A minibinder against a Phytophthora DEP domain-containing protein

The starting design is a 66-residue minibinder that rests two helices and their connecting loop against a DEP domain-containing protein from Phytophthora. All structures and outcomes here are computed, and none has been tested by experiment.

Target sequence: MGSQCSKSSTADLAVKPRGADCDDKELSPATLCATMKASLPIGTRHRSPLKKFANCFTSVEAVDWMLQHKQARDEGEAVRKCQTLLTRGLIEQVDGSAEFECNSKRFYRFTSAAAY

Starting design: SREALIRMLQDNIRATEEFIRYFQQEVYNIRNMKTQALKQDRREDRADIPTAFATRATLKRMLAAA

On the binder's first helix, Glu18, Phe19 and Tyr22 meet the target's strands and loop from Arg45 to Lys52. The binder's loop and the start of its second helix lie against target helices bearing Val60, Asp64 and Glu75, and the second helix continues past the target's loop residue Ser104. Each step edits the running best, initially this design.

The first step pairs F19Y with T35H. Binder Phe19 lies against target His46, Ser48 and Pro49, while Thr35, in the binder's loop, hydrogen-bonds to target Glu75. Predicted affinity holds about level, and neither edit is kept. The variant cannot be placed reliably on the target, so its contacts offer no explanation.

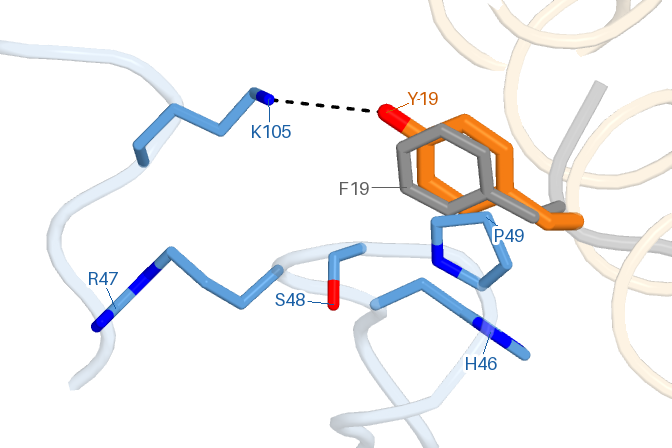
The F19Y site beside target His46 to Pro49 and Lys105, with the old side chain gray, the new one orange and target residues blue. In every panel, a dashed line is a polar contact in that particular model; the description keeps to bonds found in a majority of the models.

F23L replaces a first-helix phenylalanine that only grazes target His46. Predicted affinity rises, making this the running best. Leu23 brushes target Lys105, and binder Asp41 settles against target Ser104 as binder Asp45 loses its hydrogen bond there. The smaller side chain may help indirectly, by changing how the helices seat.

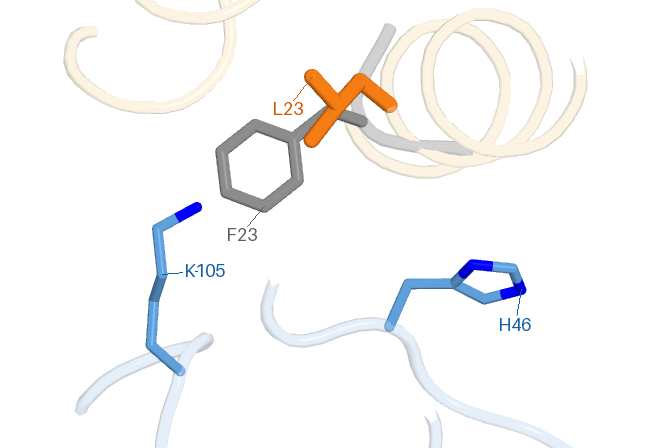
F23L with target His46 and Lys105.

E26Y changes a first-helix glutamate that sits near the like charge of target Glu61. Predicted affinity rises sharply, and the edit is carried forward. Tyr26 lies against target Thr58, Glu61 and Ser104 and hydrogen-bonds to Thr58 and Ser104, while binder Asp41 and Asp45 also gain bonds to that serine. The edit probably both relieves repulsion and fills the site with a ring whose hydroxyl suits its polar neighbours.

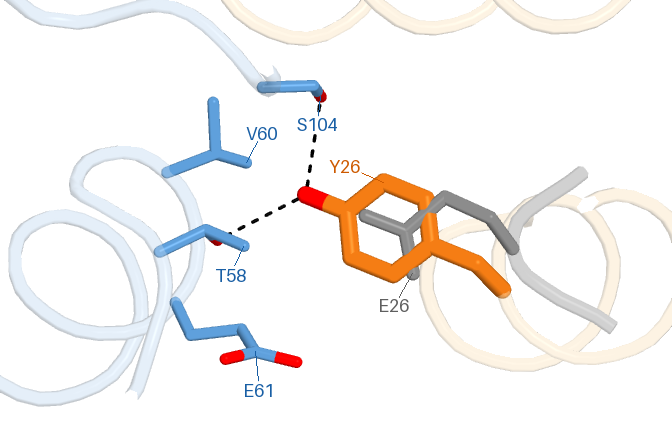
E26Y with target Thr58, Val60, Glu61 and Ser104.

Y22T shortens the first-helix residue that rests on target Arg45 and His46. Predicted affinity falls steeply, so the tyrosine stays. Thr22 reaches only His46, and binder Phe19 loses a contact with target Arg47. Threonine seems too small to cover this stretch of strand.

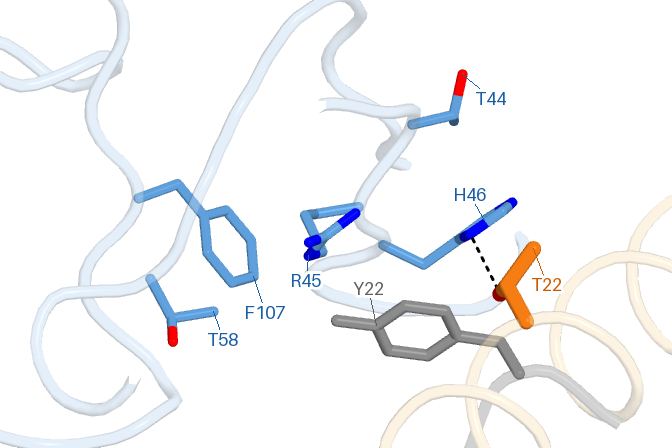
Y22T with target Thr44, Arg45 and His46.

Y22F removes just the hydroxyl from the same tyrosine over target Arg45 and His46. The result is a fall in predicted affinity, milder than with threonine, and the edit is dropped. Phe22 still touches both residues. The hydroxyl apparently contributes something, though the contacts do not show what.

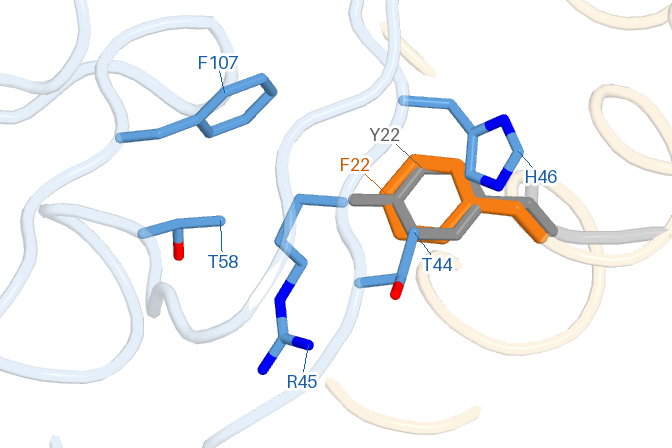
Y22F with target Thr44, Arg45 and His46.

The next step combines E18R and M33G. Binder Glu18 touches target His46 and forms a salt bridge with Lys52, while Met33, in the binder's loop, covers target Val60 and Asp64. Predicted affinity falls a long way, and both edits are discarded. No dependable pose emerges. Arginine may repel the lysine, and glycine may cost packing and loosen the loop, but the effects cannot be separated.

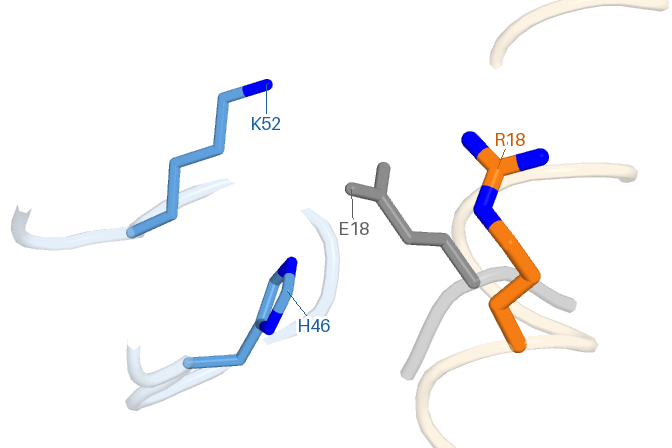
E18R with target His46 and Lys52.

N12F puts a large ring on the first helix where asparagine lightly touches target Leu50. A large fall in predicted affinity follows, and the running best stands. The variant's placement is uncertain, so crowding at the edge of the interface is only a guess at the cause.

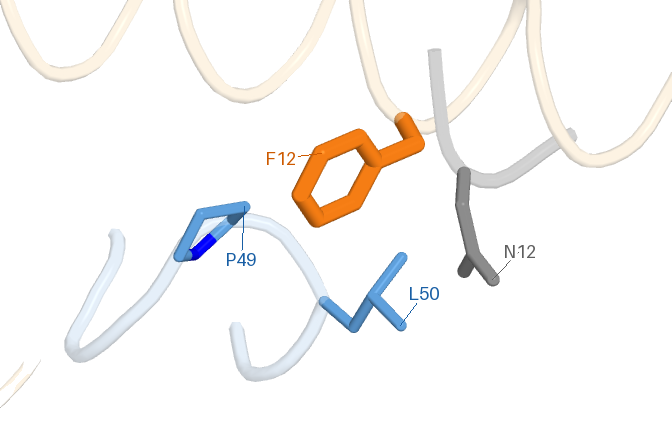
N12F with target Pro49 and Leu50.

Y22W comes together with D41S. Binder Tyr22 rests on target Arg45 and His46, and Asp41, on the binder's second helix, contacts target Val60, Asn103 and Ser104, hydrogen-bonding to the last. Predicted affinity falls heavily, and the pair is set aside. Trp22 keeps both neighbours and bonds to the backbone of target Thr44. Ser41 retains the hydrogen bonds but not the packing, and binder Phe19 loses target Arg47. Either the bulkier ring or the lost packing could be responsible.

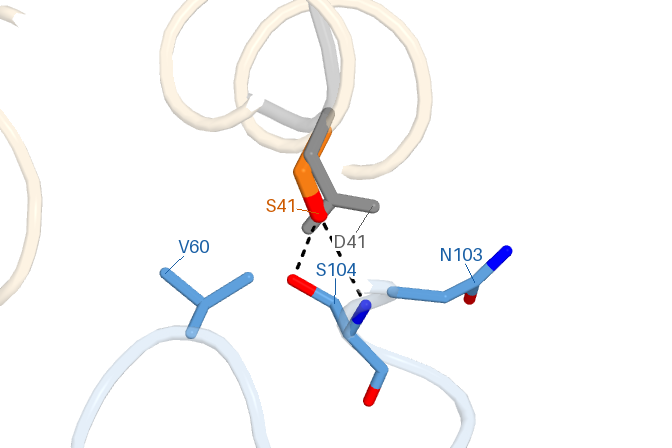
D41S with target Val60, Asn103 and Ser104.

L38R gives a positive charge to a second-helix position where leucine leans on target Val60 and Asp64. Predicted affinity hardly moves, and the edit is not kept. Arg38 finds no lasting partner, while binder Ala37 gains contact with target Cys102. The leucine's packing appears dispensable.

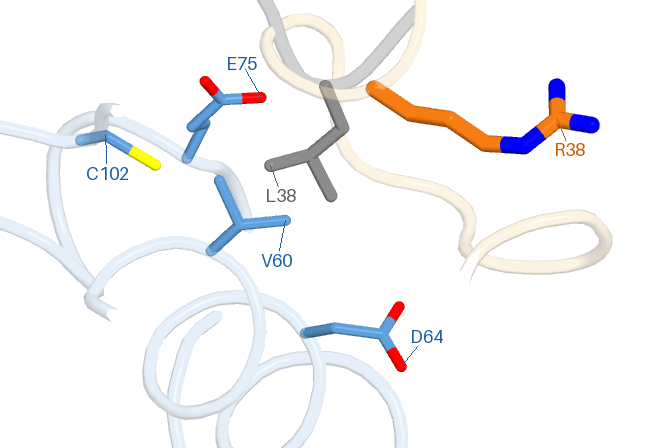
L38R with target Val60, Asp64, Glu75 and Cys102.

A37G removes the methyl group from a second-helix residue that makes a backbone hydrogen bond to target Glu75. With predicted affinity about the same, alanine remains. Gly37 makes the same bond, which needs no side chain and probably explains the tolerance.

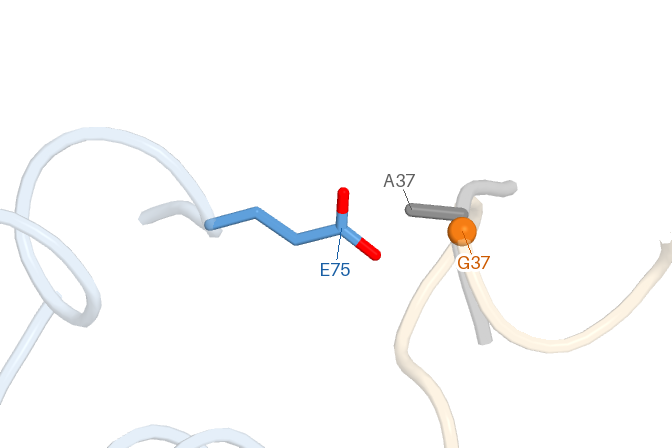
A37G with target Glu75.

Y22Q exchanges the binder's ring over target Arg45 and His46 for a flexible amide. Predicted affinity falls sharply, and the edit is rejected. Gln22 touches both residues and bonds to the His46 backbone, but the binder shifts. Despite new contacts elsewhere, its Glu18 loses the salt bridge to target Lys52, its Phe19 leaves target Arg47, and its Tyr26 loses the bond to target Thr58. The tyrosine may help hold the whole helix in register.

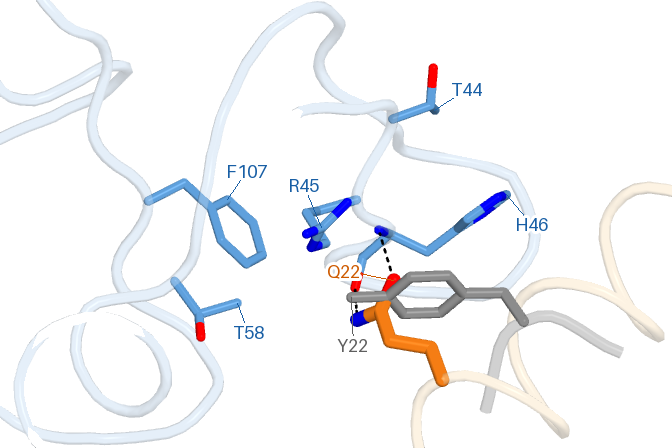
Y22Q with target Thr44, Arg45 and His46.

L38A and D45Q both alter the second helix. Binder Leu38 contacts target Val60 and Asp64, and binder Asp45 has a hydrogen bond to target Ser104 and a salt bridge to Lys105. Predicted affinity rises, and the pair joins the running best. Ala38 only skims Val60, and Gln45 only skims Ser104 and Lys105. Binder Met33 gains contact with target Glu61 and binder Glu44 bonds to Ser104, while binder Tyr26 leaves that serine and binder Thr35 loses its bond to target Glu75. This mixed exchange does not clearly explain the gain, and neither edit can be credited alone.

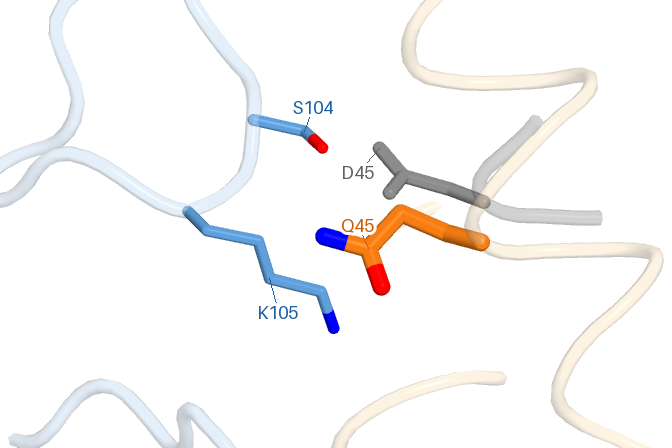
D45Q with target Ser104 and Lys105.

D41A trims the binder aspartate that now touches target Val60 and hydrogen-bonds to Ser104. There is little change in predicted affinity, and the aspartate is retained. Ala41 scarcely reaches either residue. Binder Glu44 loses its bond to the serine, but binder Gln45 forms one and binder Tyr26 regains contact, which may compensate.

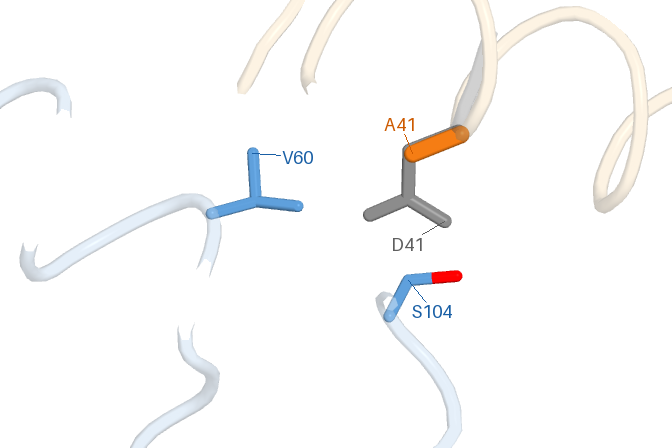
D41A with target Val60 and Ser104.

F19K is paired with E44N. Binder Phe19 spans target His46 through Pro49, and Glu44, on the binder's second helix, bonds to target Ser104. Predicted affinity falls, so neither is adopted. Lys19 keeps most of the ring's neighbours and bonds to the backbone of target Arg47, while Asn44 merely brushes target Lys105. Binder Ala15 gains contact with Pro49, and binder Glu18 loses His46. Losing the ring, the serine bond or both could account for the fall.

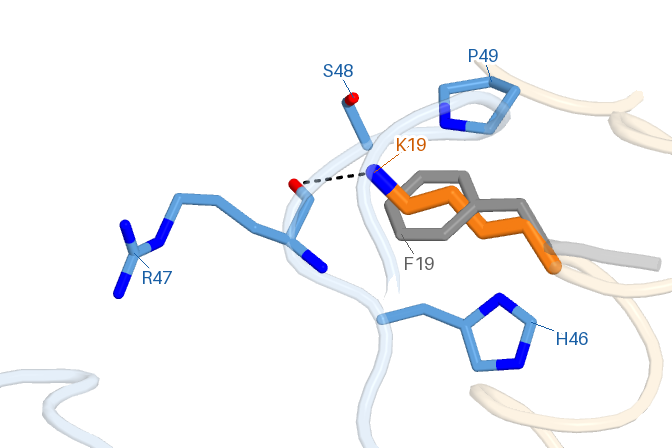
F19K with target His46, Arg47, Ser48 and Pro49.

Another step combines Q36N with E44N. Binder Gln36, at the start of the second helix, makes a backbone hydrogen bond to target Glu75, and binder Glu44 bonds to target Ser104. Predicted affinity is essentially unchanged, as is the running best. Asn36 keeps the backbone bond, Asn44 has no stable contact, and binder Gln45 bonds to target Lys105. The tolerance of E44N here points toward F19K in the previous step, without isolating it.

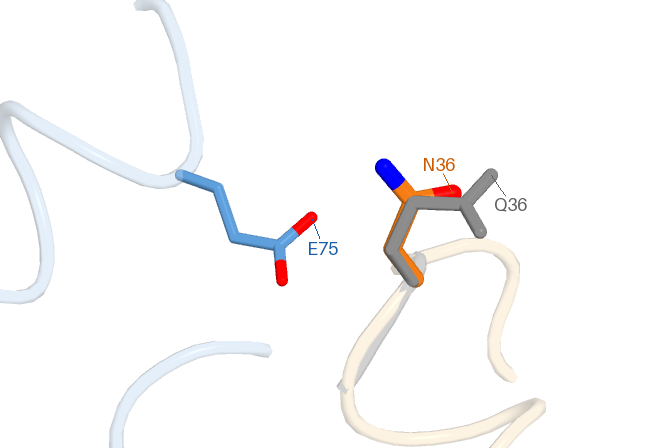
Q36N with target Glu75.

A15G alters a first-helix alanine in faint contact with target Pro49 and Leu50. Predicted affinity stays about where it was, and the edit is left out. Gly15 is just as loosely engaged, suggesting that the methyl adds little.

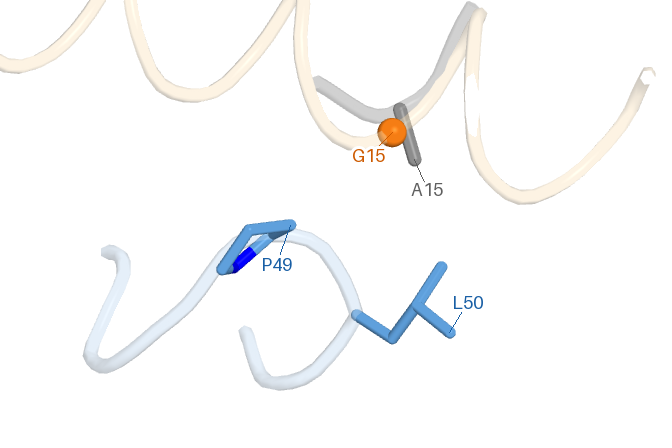
A15G with target Pro49 and Leu50.

The best design in the series carries F23L, E26Y, L38A and D45Q. Its predicted affinity is far above that of the start, and its interface is modelled with confidence.

Final design: SREALIRMLQDNIRATEEFIRYLQQYVYNIRNMKTQAAKQDRREQRADIPTAFATRATLKRMLAAA

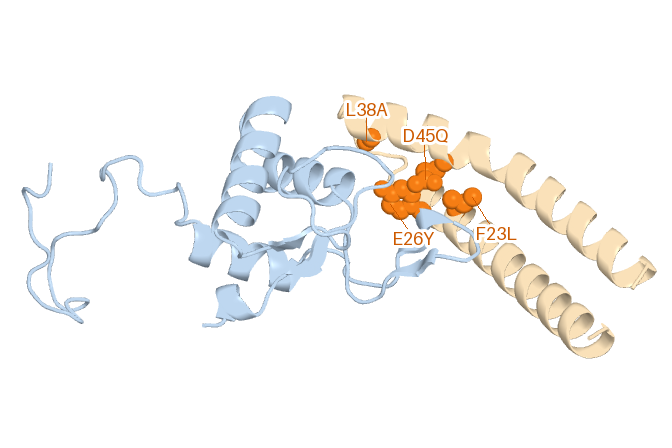
The final complex, with the target pale blue, the binder pale orange and side chains that differ from the start as orange spheres.

Against this target, the predictions favor an aromatic face on the binder's first helix. Tyrosine at 22 covers target Arg45 and His46 and outranks every replacement tried, and tyrosine at 26 suits target Thr58 and Glu61 far better than glutamate. Leucine is preferred to phenylalanine at 23. Evidence from paired edits more tentatively supports a ring at 19, an acid at 18 facing target Lys52, and methionine at 33 beside target Asp64.

The second helix appears more forgiving. It holds target Glu75 through backbone bonds at binder positions 36 and 37, offers several polar partners to target Ser104, and pairs its Asp48 with target Lys105. Here the predictions favor alanine at 38 together with glutamine at 45. On the first helix, they weigh against an acid facing target Glu61, phenylalanine at binder position 12, and giving up the tyrosine at 22, even for a side chain that adds a hydrogen bond.